Student: Which surface of the target, a DUF4365 domain-containing protein from Bacteroidota, does this 64-residue minibinder cover?

The target sequence: MKVISKRNTSLPIILLMTIEQIKEKLSNAFVSVIANYKGYKLQKPDDTGGVDFSVTFDHIQNRNGKQRHIQSGKYIELQLKATERHRIAFGENNLKFDLEVKTYNDLISRFNDGNAPLVLMLAILPDEQEEWAQIGENNLNLNQIVYYFYPNEHMQESQNQSTIRVEIPYANKIGIDFFQELFAQHYA

The starting binder: SEIEEAIEYYRVALRQIEEMIRELENDPDPDARIQIGDTLYSLEDLRAYARSARRTIRRLEAMQ

Folding the sequences together gives this model.
């Protein structure tokens, strides 16, 4: 890969983050909204490859007539991917997305051997960048649709060299109650 | 005017971006990048910023 360096002295240049960096940050914002709005805590682990966030909550405990919050000890871990709509093959009952094989195998390995679930969140943005974030009269629109992928017992690690096509049911669309449902499913 | 000054700001920026686009388009390496500070910009990144600047200019011109 050839790199052509430019001096950072031209004041009228409006070049900030790259497209990929912007997509990543917007998907992070979506997760923060869905989790924090319902009272879940997000933590960003240091130096942990393949995990973008850890999600947890606190218990309310009564001690000596006082209430206090203590950590539940229950965690769900997230890996986030952001992509544009044209990269997705939409079928009748599911969407199809080409996922890096390393990422896929990490999800399978964590499903089989991990204590805390690892869930992939796939954020799908419009192809037109100007549509990604908009201020309406009474709201902020983050125009993305997010689906989750979580393995089942029939899925196995792949021997592919680069990517594997995963299928995600439309029922896996993430709504406002996602973390409530996910914690109930895994820790009820 | 404030609108005319904003238009000129974006026109200068657009010209700079277009020069960098031409440099990458003429490079035999299809994966060549422009580095500004610690950031590596692809041809796709630069084209996106150029489109954004053109759109902004059109909006400002429509306000005159």
């Amino acid at each position: 890969m050839k790199v052509i360096s430019k001096r950072n002295t031209s004041l009228p240049i409006i070049l900030l983050m790259t497209i990929e960096q912007i997509k990543e940050k917007l998907s992070n914002a979506f997760v923060s909204v869905i989790a924090n709005y319902k009272g879940y805590k997000l933590q960003k682990p240091d130096d942990t490859g393949g995990v973008d966030f850890s999600v947890t909550f606190d218990h309310i405990q009564n001690r000596n007539g006082k209430q206090r919050h203590i950590q539940s000890g229950k965690y769900i871990e997230l890996q986030l991917k952001a992509t544009e709509r044209h990269r997705i093959a939409f079928g009748e009952n599911n969407l199809k997305f080409d996922l890096e094989v390393k990422t896929y195998n990490d999800l399978i390995s964590r499903f089989n051997d991990g204590n805390a679930p690892l869930v992939l969140m796939l954020a799908i943005l419009p192809d037109e960048q100007e549509e990604w974030a908009q201020i309406g009269e009474n709201n902020l629109n983050l125009n993305q649709i997010v689906y989750y992928f979580y393995p089942n017992e029939h899925m196995q690690e792949s021997q592919n060299q680069s990517t594997i096509r995963v299928e995600i049911p439309y029922a896996n669309k993430i709504g406002i109650d996602f973390f409530q449902e996910l914690f109930a499913q895994h820790y009820a | 005017s404030e609108i005319e000054e904003a238009i000129e700001y974006y026109r200068v920026a657009l010209r700079q971006i277009e020069e960098m686009i031409r440099e990458l388009e003429n490079d035999p390496d299809p994966d060549a990048r422009i580095q500004i500070g610690d950031t590596l910009y692809s041809l796709e990144d630069l084209r996106a910023y150029a489109r954004s600047a053109r759109r902004t200019i059109r909006r400002l011109e429509a306000m005159q």

Tutor: Mainly the target's N-terminal strand, which pairs with a binder strand, and the greasy helical stretch after it, which meets the binder's helices. All structures and effects here are computed predictions, not measurements. Each variant is compared with the parent, the best design so far.

Student: Binder Val12 grazes target Pro12, binder Thr39 grazes target Leu16, Thr18 and Gln21, and binder Ser52 has no steady partner. Is complex formation favoured by V12E+T39V+S52N?

Tutor: Disfavoured, in the prediction. No reliable pose emerges, so the replacements cannot be judged separately.

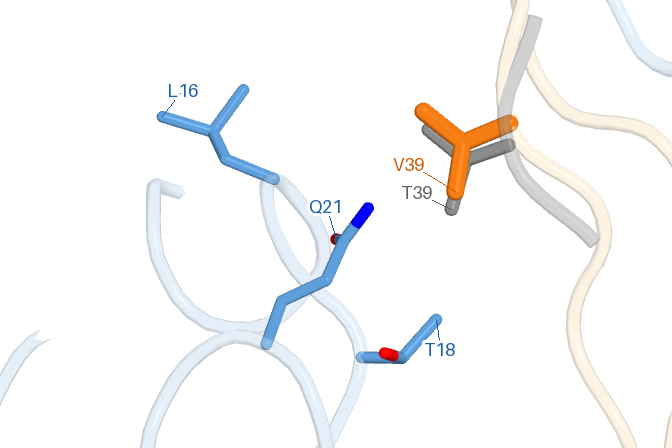
T39V near target Leu16, Thr18 and Gln21, with the old side chain gray, the new one orange and target residues blue. The close-ups each come from a single predicted structure, whose polar contacts are dashed; the text follows the consensus of the predictions, so the two can differ.

Student: Binder Tyr9 rests on target Pro12 and Ile14. How would you classify Y9F?

Tutor: Affinity-reducing, as modelled. Only a hydroxyl is removed, yet the binder's placement becomes uncertain. The old contacts don't explain why.

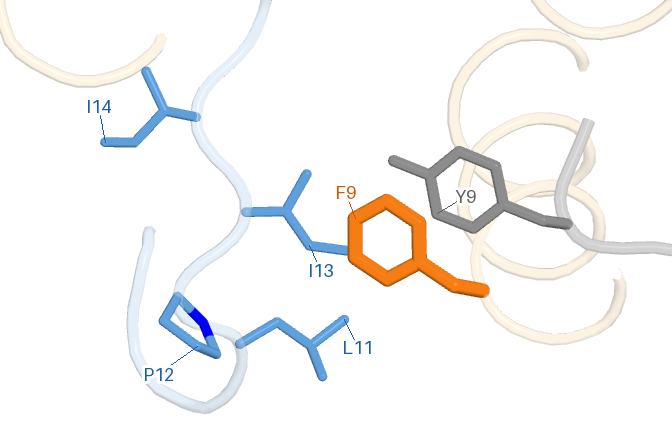
Y9F beside target Leu11, Pro12, Ile13 and Ile14.

Student: Besides that tyrosine, binder Asp29 hydrogen-bonds to the backbone of target Lys2, and binder Arg55 forms a salt bridge with target Glu130. Does Y9V+D29N+R55L enhance binding?

Tutor: No, it reduces predicted binding, with no dependable pose. It removes a ring and two charges that sit near oppositely charged target residues, and any of these could matter.

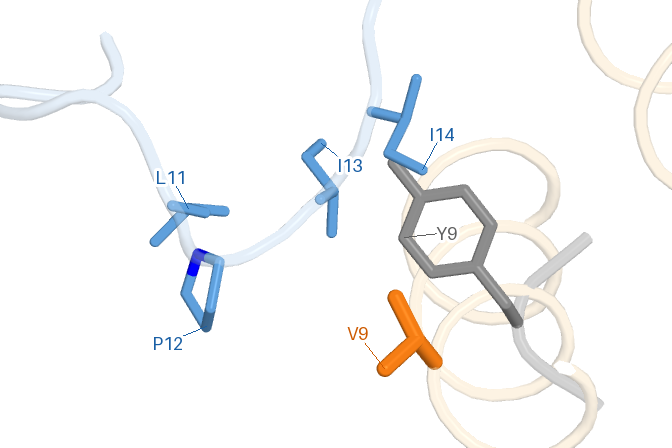
Y9V with target Leu11 through Ile14.

Student: Binder Gln35 pairs with the target's strand and hydrogen-bonds to its Ser5, while binder Asp45 meets target Thr18 and the Ile19 backbone. With Tyr9 changed too, is association favoured by Y9F+Q35E+D45T?

Tutor: It is predicted to be disfavoured, and the pose is unresolved. Y9F already loses alone, so this says little about the other two.

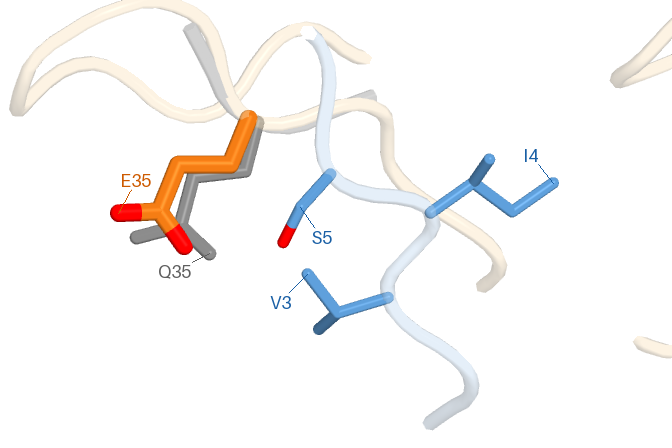
Q35E laid onto the parent's pose, beside target Val3, Ile4 and Ser5.

Student: How does T39V rate alone, given the threonine's faint contact with target Leu16, Thr18 and Gln21?

Tutor: As affinity-reducing in the model, without a trustworthy pose. Valine has a similar shape but no hydroxyl, so polarity may help here, though such faint contacts cannot establish that.

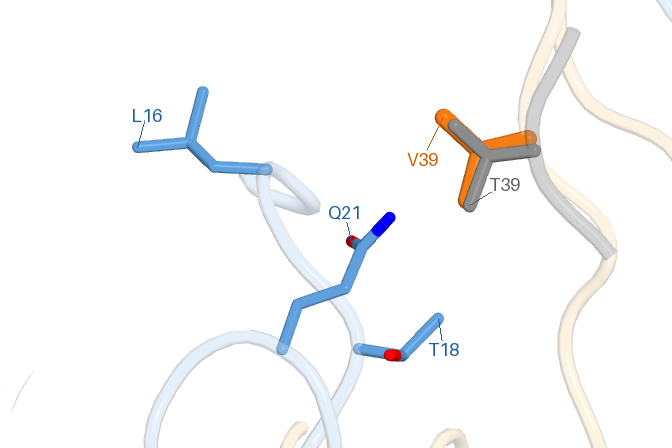
T39V near target Leu16, Thr18 and Gln21.

Student: Does Y9V alone, replacing the ring that lies on target Pro12 and Ile14, improve binding?

Tutor: No, predicted binding falls, and no convincing complex forms. Valine may offer too little surface, but phenylalanine also loses on this parent, so size cannot be the whole explanation.

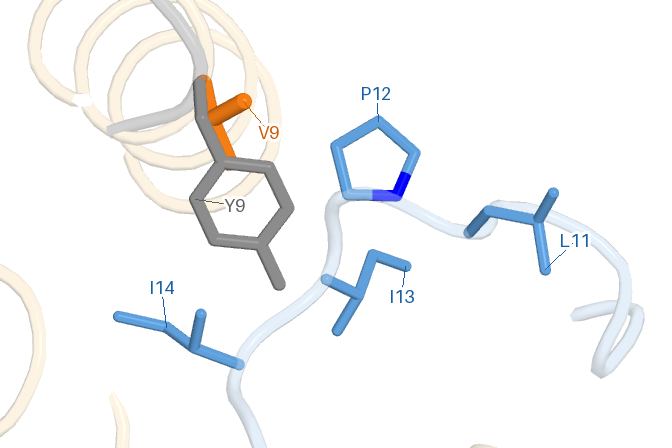
Y9V laid onto the parent's pose, with target Leu11 through Ile14.

Student: Binder Gln16 brushes target Ser10 and Pro12. With Tyr9 on the greasy stretch and Ser52 unpartnered, is the complex favoured by Y9F+Q16G+S52N?

Tutor: Favoured, by prediction, and this becomes the parent. The pose shifts: binder Phe9 lies on target Leu11 and Leu15, and the first helix trades contacts with target Ile14 for those leucines. Binder Gly16 only brushes target Pro12, while binder Asn52 hydrogen-bonds to the backbone of target Asp127 and touches Gln129. Glycine may make room for the shift and asparagine may anchor it, but neither is tested alone. Since Y9F loses by itself, context evidently matters.

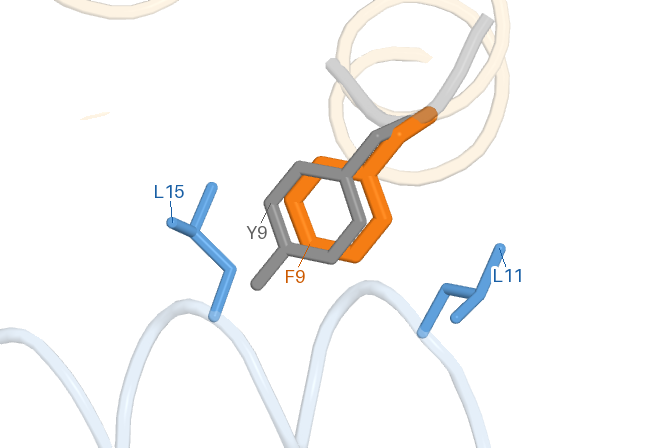
Y9F with target Leu11 and Leu15, the old binder laid onto the new pose.

Student: Now binder Gln35 bonds to target Ile4, Ser5 and Lys6, binder Thr39 rests on target Glu20, and binder Arg55 skims target Glu128 and Glu130. Which class does Q35F+T39S+R55I fall in?

Tutor: Affinity-reducing, as computed. Binder Phe35 pairs with target Ser5 and Arg7 instead, Ser39 hardly reaches target Glu20, and Ile55 leans on target Glu130. Binder Ile34 and Ile36 also lose packing. The slipped strand pairing may be the cost, though no single replacement can be blamed.

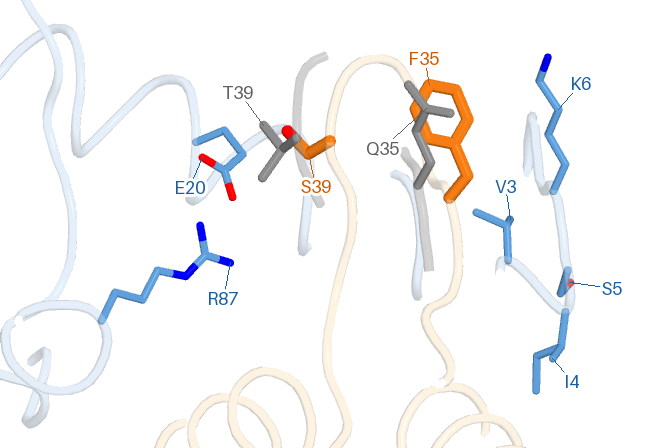
Q35F and T39S with target Val3 through Lys6, Glu20 and Arg87.

Student: Binder Ala48 scarcely reaches target His86. Does A48I strengthen binding?

Tutor: Yes, it enhances predicted binding and is carried forward. Ile48 packs against target His86 and Asp127, probably filling space that alanine leaves empty. Binder Arg51 also gains a salt bridge with target Glu128, and binder Met20 reaches target Pro12.

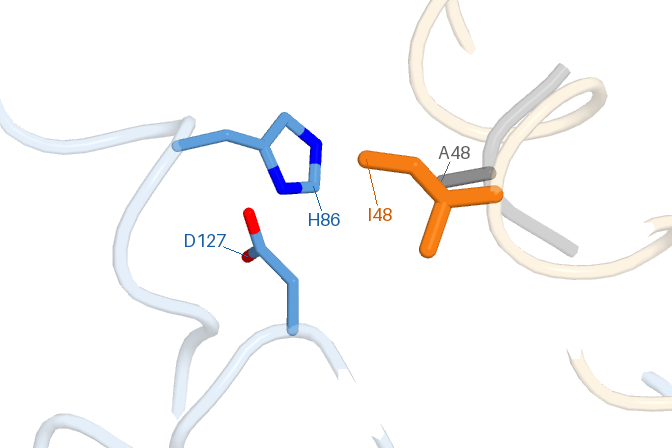
A48I beside target His86 and Asp127.

Student: Binder Ala32, in a loop, lightly touches target Lys2. Is complex formation favoured by A32H?

Tutor: Disfavoured, in the model. His32 merely grazes target Val3, while binder Asp29 lets go of target Lys2 and binder Glu23 loses its salt bridge with target Lys6. The bulkier ring may unsettle the loop.

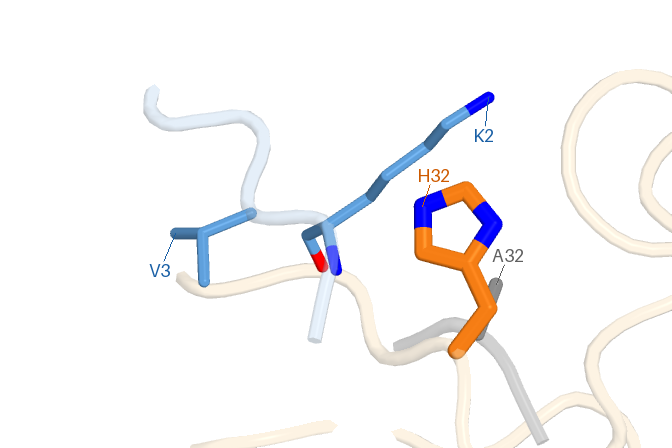
A32H near target Lys2 and Val3.

Student: Binder Ile36 sits among target Lys6, Ile13, Leu16 and Met17. How would you classify I36T?

Tutor: Strongly affinity-reducing, by prediction. Of those partners, Thr36 keeps only Ile13. The strand pairing shifts, and the binder's loop loses contacts with target Lys2. A smaller, polar side chain probably cannot hold this largely hydrophobic cluster together.

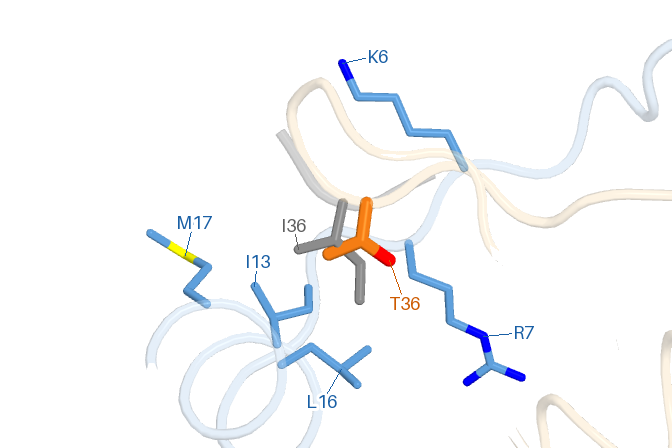
I36T among target Lys6, Arg7, Ile13, Leu16 and Met17.

Student: Binder Asp27 forms a salt bridge with target Lys2. Does D27T enhance binding?

Tutor: No, modelled binding weakens. Thr27 touches target Ile4 instead, binder Asp29 releases target Lys2, and binder Glu23 switches from target Lys6 to Arg7. The negative charge probably helps keep the target's tail aligned.

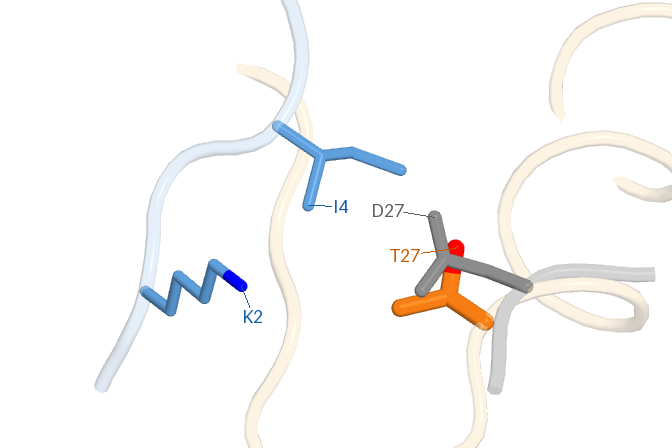
D27T with target Lys2 and Ile4.

Student: Binder Arg33 lies on target Met1 and pairs with the strand, Ile48 meets target His86 and Asp127, and Asn52 bonds to the backbone of target Asp127 and Gln129. Is association favoured by R33Y+I48V+N52D?

Tutor: It is predicted to be heavily disfavoured. Tyr33 and Val48 keep the same partners, but Asp52 loses the bond to target Asp127 and sits near the like charge of Glu128. Binder Ile36 also leaves target Leu16 and Met17. Repulsion is plausible, and aspartate lacks asparagine's hydrogen-bond donor, but its effect is not isolated.

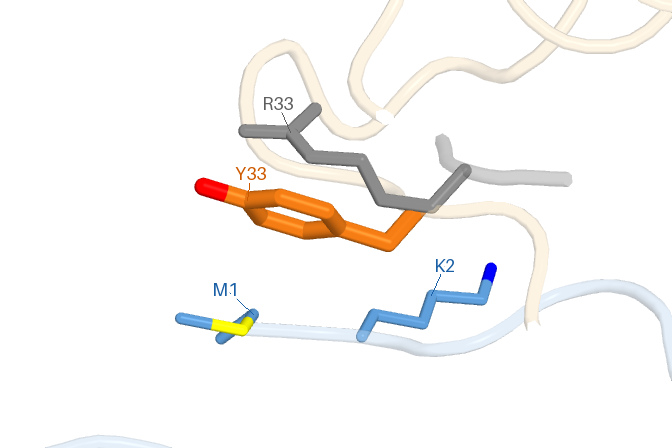
R33Y beside target Met1 and Lys2.

Student: Binder Ala13 rests on target Leu15, Leu46 grazes target Leu16, and Asn52 has those backbone bonds. How does A13E+L46I+N52H rate?

Tutor: Sharply affinity-reducing, as computed, with no credible pose. A charge against a leucine could be costly, as could losing the asparagine, but the causes cannot be separated.

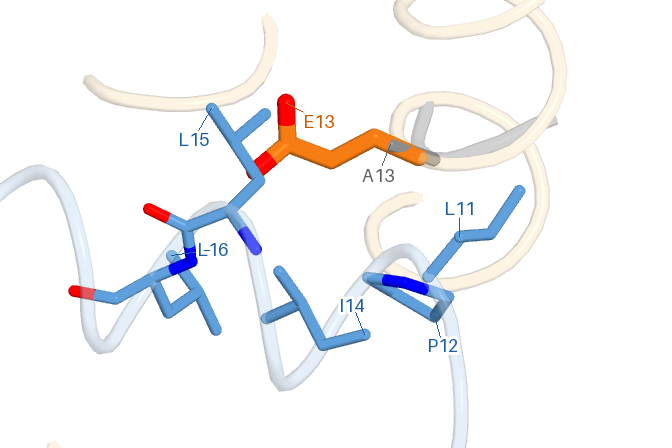
A13E laid onto the parent's pose, near target Leu11, Pro12, Ile14, Leu15 and Leu16.

Student: Binder Tyr49 packs against target Leu16, Ile19 and Glu84, and hydrogen-bonds to Lys23 and Glu84. Does Y49T improve binding?

Tutor: Yes, it enhances predicted binding and becomes the parent. Thr49 retains only target Leu16, which binder Leu46 now also packs against. Perhaps the smaller side chain lets the helix settle closer, outweighing the lost hydrogen bonds.

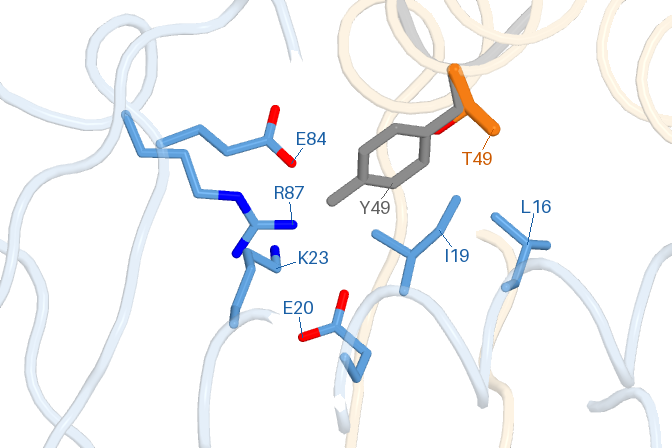
Y49T with target Leu16, Ile19, Glu20, Lys23, Glu84 and Arg87.

Student: Binder Val12 rests on target Leu11, Asp31 brushes target Met1 and Lys2, and Thr39 meets target Glu20. Is the complex favoured by V12Y+D31F+T39K?

Tutor: Greatly disfavoured, in the prediction, and the binder finds no reliable placement. All three side chains grow, so crowding is possible, but there are no dependable contacts to confirm it.

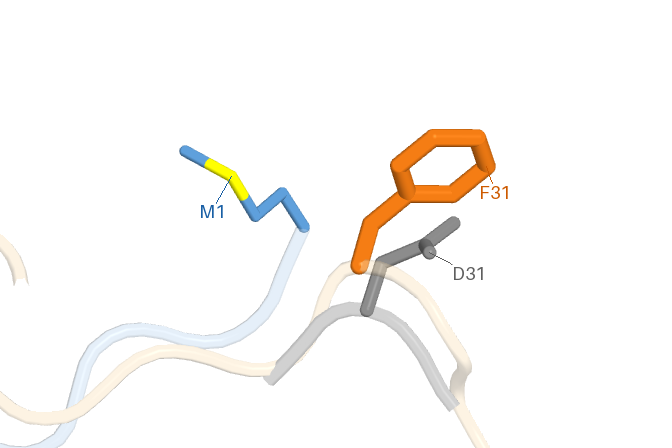
D31F laid onto the parent's pose, near target Met1.

Student: Which design is best overall?

Tutor: The one carrying Y9F+Q16G+A48I+Y49T+S52N. It is predicted to bind far better than the start, with a confidently modelled interface.

Its sequence: SEIEEAIEFYRVALRGIEEMIRELENDPDPDARIQIGDTLYSLEDLRITARNARRTIRRLEAMQ

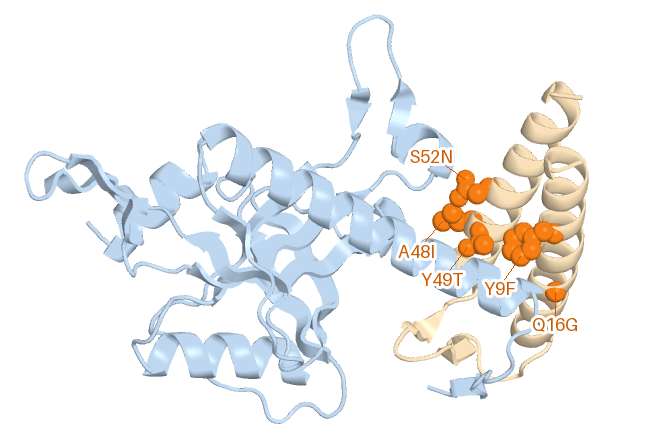
The final complex, with the target pale blue, the binder pale orange and side chains that differ from the start as orange spheres.

Student: What does this target want from a binder?

Tutor: The predictions favour a strand at binder positions 33 to 35 paired with the target's N-terminus, supported by acidic Asp27 and Glu23 facing target Lys2 and Lys6. They favour hydrophobic cover for target Leu11 through Met17, most clearly from binder Ile36, with Phe9, Ala13, Met20 and Leu46 alongside.

On the binder's second helix, they favour isoleucine over alanine at 48, against target His86, and compact threonine over tyrosine at 49. The best model also has neutral Asn52 bonding to the backbone of target Asp127 and Gln129, and binder Asp45 and Arg51 pairing with target Arg87 and Glu128.

They argue against a small polar residue at 36, losing the charge at 27 and bulk at 32. Less certainly, since these come only in combinations, they argue against an acid at 13 or 52 and an aromatic ring at 35.